Substitutions in a minibinder against a Jeotgalibaca porci HNH endonuclease

The target is a NUMOD4 motif-containing HNH endonuclease from Jeotgalibaca porci, possibly one domain of it: MYFSTEKEVWKDIEGYEGLYMVSSDGEVKRMERKVYPPNGGVGIMKERILKGNANTSGYYRVFLSKDSKVKTKYIHRLVAKHFINNNNNYKEINHINGIKEDNRVENLEWVTREENVRHALINNLSDAVLTTDEVDEILSRSEVRAKDFAKKFEVSESTIFSIRSGRTWSSYTGIK

The starting design is a 70-residue minibinder: MMRVKITDPELREEFIEFLTDNVGEITYMLGNPEYLEFEPVEDELFDNVSQEELQRLYEIFLRLREERNQ

The predicted pose of the binder on its target:
């Protein structure tokens, strides 16, 4: 159950003017519009509040459709981008009361966060992109320099070192 | 256009969620029943991902999904 202020404000979502709006209470709606189905004719797509889906971390997201493309957007980011000034160009948004479902503008604030968290995640996923055949080759050819395998398999040298040391892939390789 | 062959709608939705959970906000195309197609968009994570990396991410996703279902 959310607290609501007296006055909800709606804004067009940038790039989706006339198609989607976001509110200061954390609501997202799809605007009414005509649609042209493949079988011909003209239909009406009625205005509708989008409920969104929570991800595994608890953040709600919606799917915005335009020109046969879909963007996945976090509701808290939509609210913050449209209603909260970001003069300092902060990258993250905090829920002040800790309730991730509460996307009212008064519960959100721009905060600093190191951008390298996302880079570290990508690097960790790169370690996981190798096939078992590739992991087997890395281990069977210990004489090959880590930099040469890193180039061959388009991963970091750290990835090769981690496999050889058993820090990663140990459930498959048995190295510990 | 980067793309992955996925015809099962449930699997497509799961992969989209996997990417959004681990990579960030993405843009994908509708209307191709054979391929899930992605647009590389500035400031979204996929603006620097190659086709090879996308395919590898899908293979990781399938492996993780299989392990989760054990």
């Amino acid at each position: 159950m959310y607290f609501s202020t007296e006055k909800e404000v709606w804004k067009d979502i940038e790039g989706y003017e006339g198609l989607y709006m976001v509110s200061s209470d954390g609501e997202v709606k799809r605007m009414e519009r005509k649609v042209y189905p493949p079988n011909g004719g003209v239909g009406i797509m009625k205005e509708r509040i989008l409920k969104g889906n929570a991800n595994t971390s608890g953040y709600y997201r919606v799917f915005l459709s335009k020109d046969s493309k879909v963007k996945t957007k976090y509701i808290h980011r939509l609210v913050a981008k449209h209603f909260i000034n970001n003069n300092n160009n902060y990258k993250e948004i905090n829920h002040i009361n800790g309730i991730k479902e509460d996307n009212r503008v008064e519960n959100l604030e721009w905060v600093t966060r190191e951008e390298n968290v996302r880079h570290a995640l990508i690097n960790n996923l790169s370690d996981a992109v190798l096939t078992t055949d590739e992991v087997d080759e890395i281990l069977s050819r210990s004489e090959v320099r880590a930099k040469d395998f890193a180039k061959k398999f388009e991963v970091s040298e750290s990835t090769i070192f981690s496999i050889r040391s058993g820090r990663t892939w140990s459930s498959y390789t048995g190295i510990k | 256009m980067m793309r992955v062959k996925i015809t099962d709608p449930e699997l497509r939705e799961e992969f989209i969620e996997f990417l959004t959970d681990n990579v960030g906000e993405i843009t994908y195309m509708l209307g191709n029943p054979e391929y899930l197609e992605f647009e590389p968009v500035e400031d979204e994570l996929f603006d620097n991902v190659s086709q090879e990396e996308l395919q590898r991410l899908y293979e990781i996703f399938l492996r993780l999904r299989e392990e989760r279902n054990q």

The site lies mostly on target strands, which supply Asn53, Asn55, Arg61, Phe63, Ser65 and the stretch from Lys69 to Tyr74, with Ser68 in a loop and Arg77 in a helix. The binder meets it mainly with helix 1, strand 2 and nearby loops. All structures and binding effects described here are computed predictions, not measurements. Each trial alters the running best, initially the starting design, and is compared with it.

Trial 1. Q: What does p.Thr20Ala do in binder helix 1? A: It is expected to hurt. Thr20 rests against target Arg61, Thr72 and Tyr74, hydrogen-bonding to Thr72 and, through its backbone, to Tyr74. Alanine lacks the hydroxyl and some bulk, which probably matters, but the variant has no reliable modelled position to inspect. Thr20 stays.

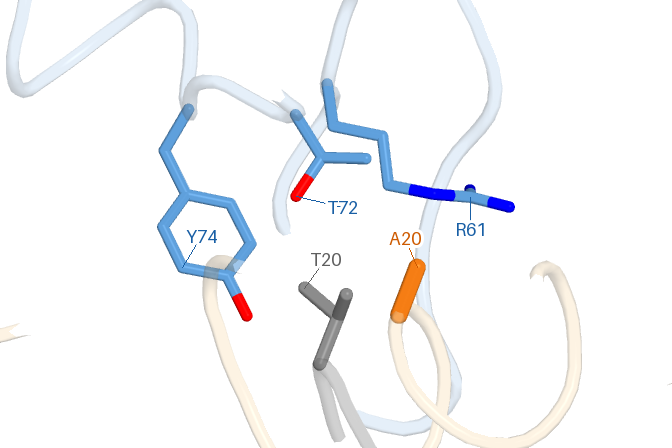
Close-up of p.Thr20Ala with target Arg61, Thr72 and Tyr74, the old side chain in gray, the new in orange and target residues in blue. In every panel, a dashed line is a polar contact in that particular model; some don't hold up in repeat predictions, and the text doesn't count them.

Trial 2. Q: How does p.Glu25Ser, in the binder loop after helix 1, fare? A: Predicted binding is weaker. Glu25 lies along target Thr72, Lys73 and Tyr74, forming a salt bridge with Lys73 and a hydrogen bond to the Tyr74 backbone. Short, neutral serine cannot make that bridge and presumably reaches less of the strand, though the model cannot place this variant with confidence.

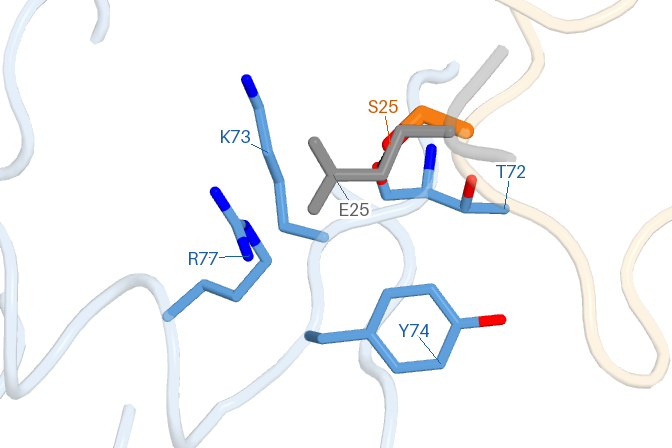
Close-up of p.Glu25Ser with target Thr72, Lys73, Tyr74 and Arg77.

Trial 3. Q: What follows from p.Glu25Lys at the same position? A: The predicted effect is negative, and the binder's placement is again uncertain. Lysine offers length but reverses the charge, so attraction to target Lys73 plausibly becomes repulsion. The running best keeps Glu25.

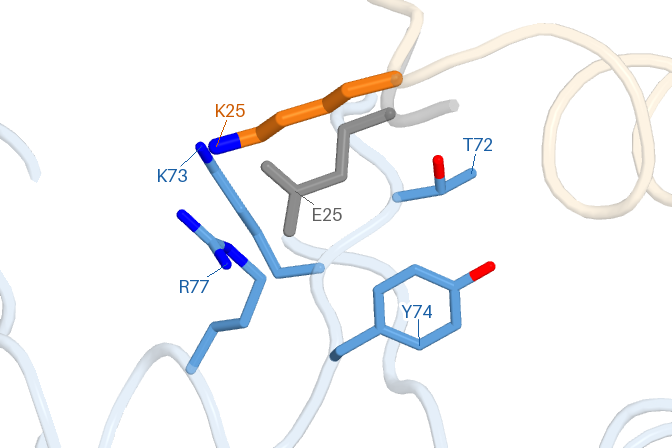
Close-up of p.Glu25Lys, laid onto the earlier design's pose, with target Thr72, Lys73, Tyr74 and Arg77.

Trial 4. Q: What does p.Glu17Leu do in binder helix 1? A: It is predicted to stabilize the complex greatly. Glu17 leans on target Arg61 without forming a salt bridge. Leucine keeps that contact and also reaches Phe63. The aromatic ring and the hydrocarbon part of the arginine likely suit a nonpolar neighbor better than a carboxylate. This variant becomes the running best.

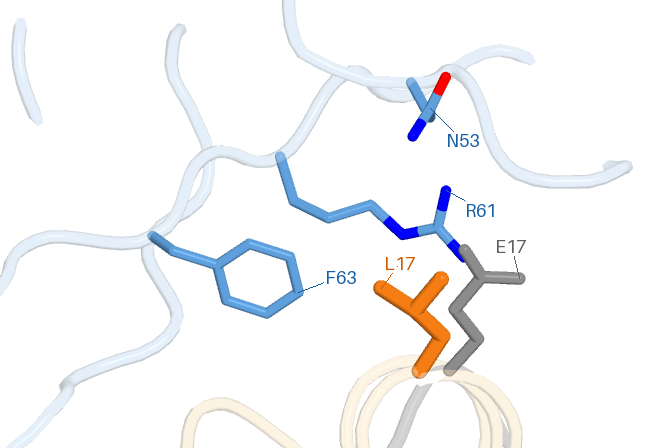
Close-up of p.Glu17Leu with target Asn53, Arg61 and Phe63.

Trial 5. Q: How does p.Glu39Asp, in binder strand 3, compare? A: The variant is less likely to bind, by the model. Aspartate retains the salt bridge to target Lys69 but loses glutamate's packing against it. Binder Thr27 now touches Lys69, and binder Glu42 pairs with Lys69 and Lys71. Meanwhile, target Lys71 loses its bonds to Thr27 and Glu44, and binder Ile26 stops packing against Thr72. The shorter side chain seems to prompt an unfavorable trade, and Glu39 stays.

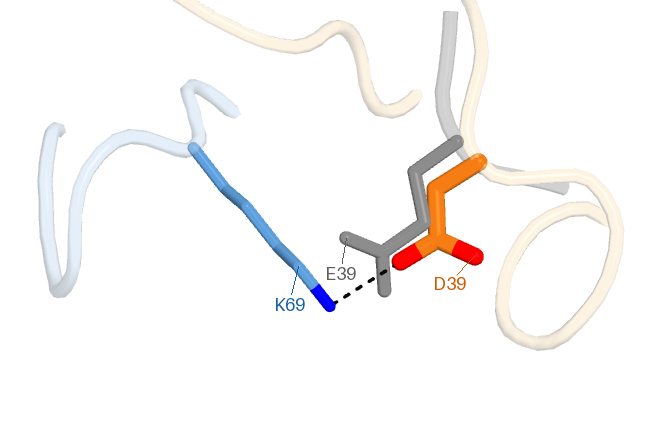
Close-up of p.Glu39Asp with target Lys69.

Trial 6. Q: What comes of p.Leu30Glu, in the binder loop after strand 2? A: Predicted binding is much weaker. Leu30 shares a backbone hydrogen bond with target Ser68 and sits against Ser68 and Val70. Glutamate keeps all of this and adds a hydrogen bond to Ser65, so the contacts alone do not explain the drop. One possibility is the cost of drawing a charge out of water to lie beside nonpolar Val70. Leu30 is retained.

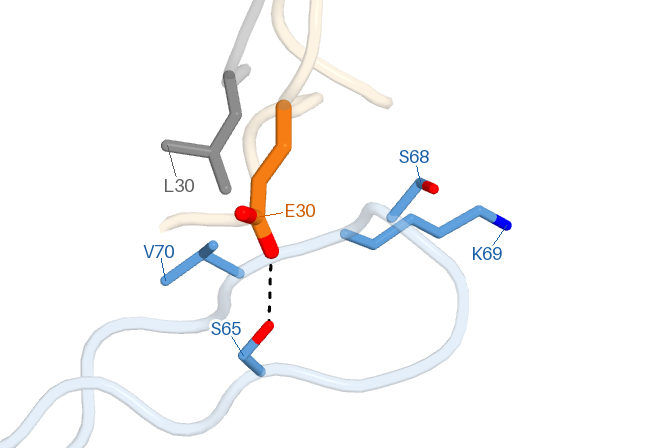
Close-up of p.Leu30Glu with target Ser65, Ser68, Lys69 and Val70.

Trial 7. Q: What does p.Leu64Glu do in binder helix 2? A: It is expected to help. Neither residue makes a lasting contact with the target, so direct interactions offer no explanation. Glutamate might suit the binder's surface or complement the positively charged site from afar, but both ideas are conjecture. The running best now carries Leu17 and Glu64.

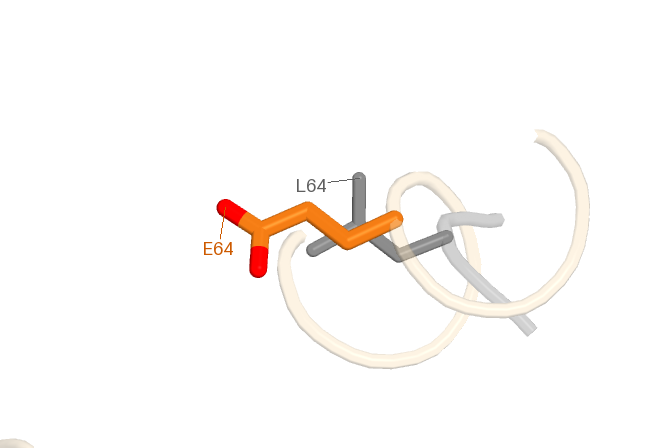
Close-up of p.Leu64Glu, with no target residue near enough to be drawn.

Trial 8. Q: How does p.Leu17Asp fare in binder helix 1? A: The predicted effect is strongly negative. In the running best, Leu17 nestles against target Asn53, Arg61 and Phe63. Aspartate exchanges this for a salt bridge with Arg61, and the binder shifts. Binder Glu13 leaves Phe63, while Thr20 gains a hydrogen bond to Arg61 but loses its side-chain bond to Thr72 and its packing on Tyr74. Charge pairing apparently cannot replace the nonpolar fit, and Leu17 stays.

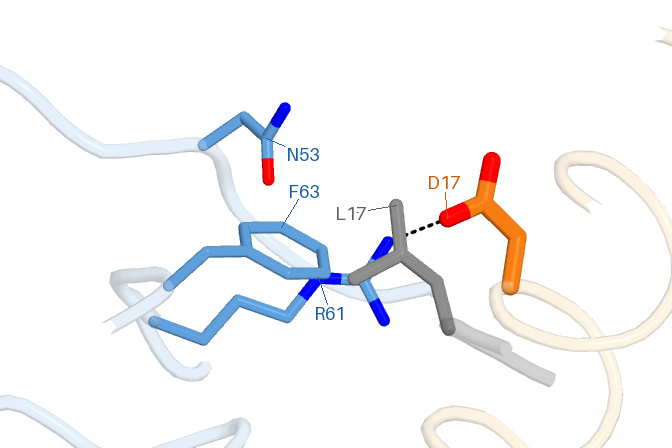
Close-up of p.Leu17Asp with target Asn53, Arg61 and Phe63.

Trial 9. Q: What is the effect of p.Leu30Ser in the loop after binder strand 2? A: It is predicted to destabilize the complex. Serine preserves the backbone pairing with target Ser68 and adds a hydrogen bond to that residue's backbone, but leucine's packing against Ser68 and Val70 disappears and the binder moves. Together with trial 6, this suggests that nonpolar bulk is worth more here than an extra polar bond. The substitution is dropped.

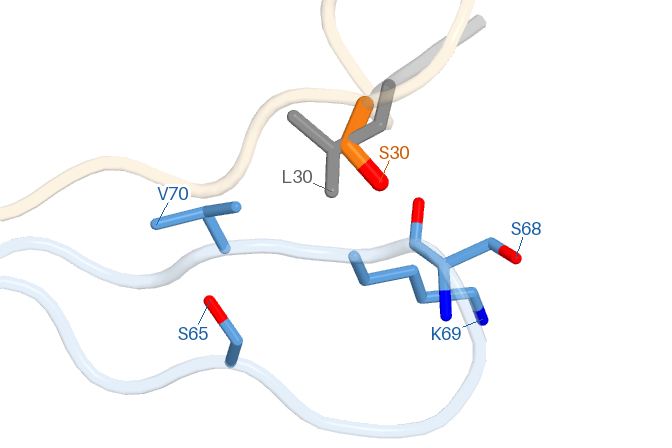
Close-up of p.Leu30Ser with target Ser65, Ser68, Lys69 and Val70.

Trial 10. Q: What happens with p.Leu17His in binder helix 1? A: By the model, this variant is far less likely to bind. Histidine touches target Asn53, Arg61 and Phe63 just as leucine does, yet the binder repositions. Binder Glu13 parts from Phe63, and hydrogen bonds from binder Thr20 to Thr72 and binder Asp21 to Tyr74 break. The flat, polar ring may fit only at its neighbors' expense. Leu17 remains.

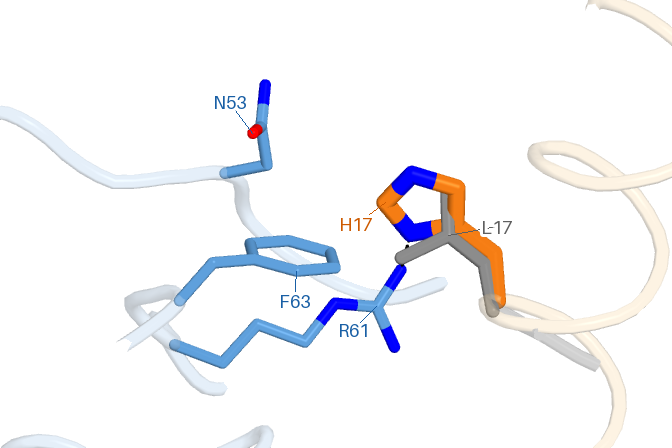
Close-up of p.Leu17His with target Asn53, Arg61 and Phe63, the old binder laid onto the new pose.

Trial 11. Q: How does p.Glu25Ile compare, in the loop after binder helix 1? A: It is expected to hurt considerably. Isoleucine touches only target Tyr74, giving up glutamate's salt bridge, hydrogen bond and other packing. In the shifted complex, binder Thr20 bonds to Arg61 instead of Thr72, Leu17 leaves Arg61 and Glu13 leaves Phe63. New contacts from binder Asp21 to Thr56 and Leu45 to Glu92 evidently fail to compensate. Like serine and lysine, isoleucine lacks the carboxylate that seems to anchor this loop, and Glu25 stays.

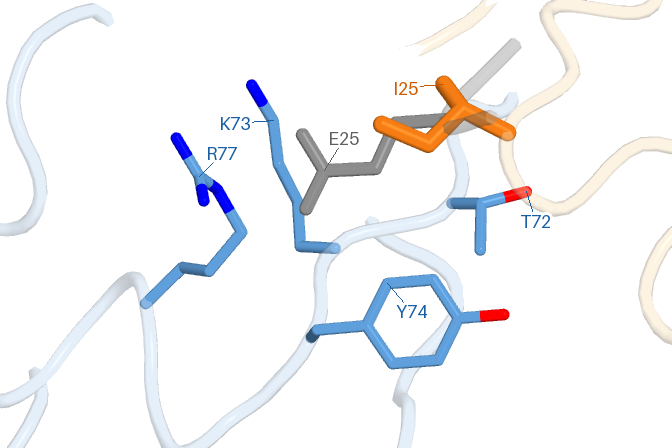
Close-up of p.Glu25Ile with target Thr72, Lys73, Tyr74 and Arg77.

Trial 12. Q: What does p.Met29Tyr do in binder strand 2? A: Predicted binding weakens. Both side chains lie against target Lys69, and binder Thr27 also reaches that lysine as the binder shifts. No lost contact accounts for the result, although a rigid ring may adapt less readily than flexible methionine. Met29 is kept.

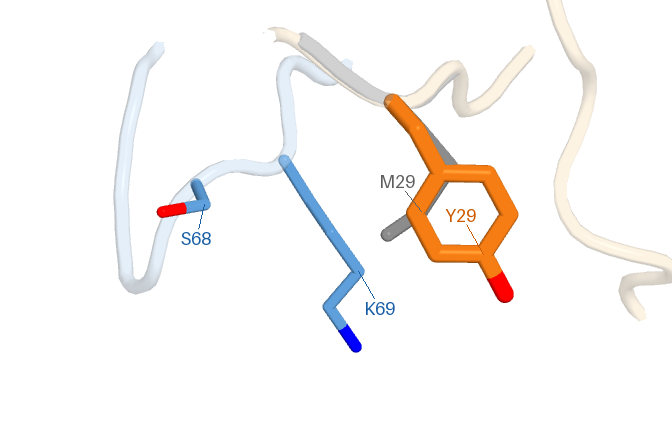
Close-up of p.Met29Tyr with target Ser68 and Lys69.

Trial 13. Q: What results from p.Leu17Asn in binder helix 1? A: The substitution is predicted to destabilize the complex markedly. Asparagine hydrogen-bonds to target Arg61 but abandons leucine's packing against Asn53, Arg61 and Phe63. The binder shifts, with the same changes at Glu13 and Thr20 as in trial 8. Since asparagine is neutral, lost packing seems a better explanation for both results than negative charge. The running best is unchanged.

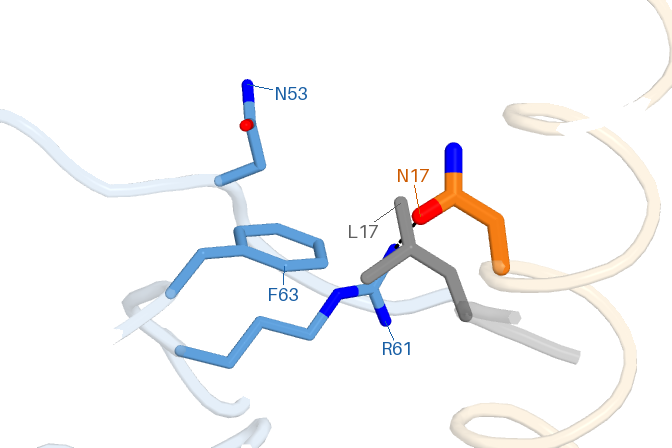
Close-up of p.Leu17Asn with target Asn53, Arg61 and Phe63.

Trial 14. Q: How does p.Leu17Phe fare in the same helix? A: Its predicted effect is negative and large. Phenylalanine retains leucine's contacts with target Asn53, Arg61 and Phe63, but the binder moves and its Glu13 loses touch with Phe63. The ring may be too bulky, suggesting that nonpolar character alone is insufficient. Leucine is kept.

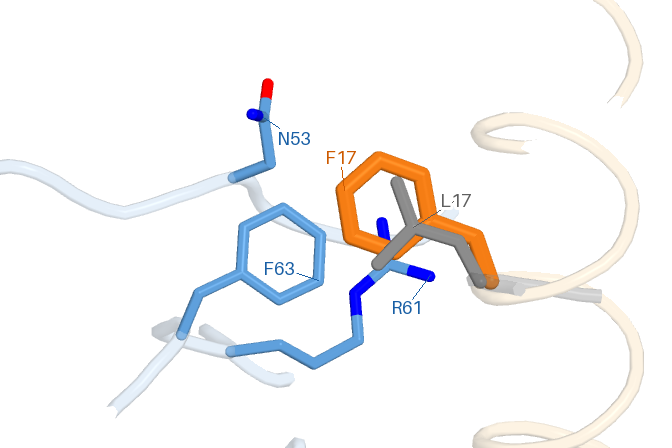
Close-up of p.Leu17Phe with target Asn53, Arg61 and Phe63.

Trial 15. Q: What does p.Leu17Ile do at that position? A: Binding is predicted to be far weaker. Isoleucine touches target Arg61 but misses Asn53 and Phe63. As the binder shifts, its Glu13 leaves Phe63 and its Asp21 loses hydrogen bonds to Asn55 and Tyr74. Isoleucine matches leucine in size but branches closer to the backbone, so shape is the likely cause. Leu17 stays.

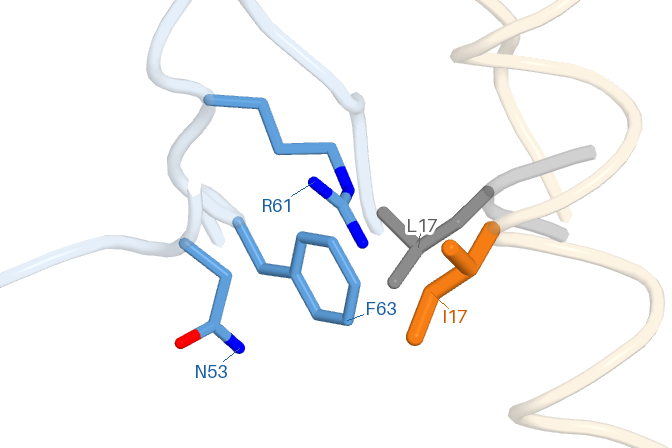
Close-up of p.Leu17Ile with target Asn53, Arg61 and Phe63.

The overall best comes from trial 7 and carries p.Glu17Leu and p.Leu64Glu. Its interface is confidently modelled, and its predicted binding is much stronger than the starting design's.

Its sequence is: MMRVKITDPELREEFILFLTDNVGEITYMLGNPEYLEFEPVEDELFDNVSQEELQRLYEIFLREREERNQ

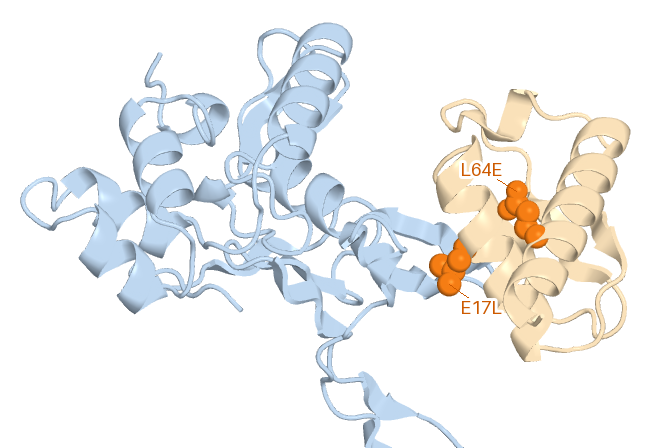
The whole final complex, with the target in pale blue, the binder in pale orange and side chains that differ from the start as orange spheres.

For this target, the predictions favor a binder whose Ile26, Tyr28 and Leu30 pair backbone to backbone with target Thr72, Val70 and Ser68, supported by well-fitted side chains. They favor leucine at binder position 17, against Asn53, Arg61 and Phe63, and leucine at 30, beside Val70. The favored polar anchors are threonine at 20 for target Thr72, and glutamates at 25 and 39 for target Lys73 and Lys69. Binder Asp21 and Glu44 also form modelled salt bridges, with Arg61 and Lys71, but are not varied. Methionine is preferred to tyrosine at 29, and glutamate to leucine at 64, away from the interface.

The predictions argue against polar, aromatic or beta-branched replacements at 17, polar residues at 30, removing the carboxylate at 25, and shortening the side chains at 20 or 39. In these models, a new hydrogen bond or salt bridge does not make up for losing a good nonpolar fit.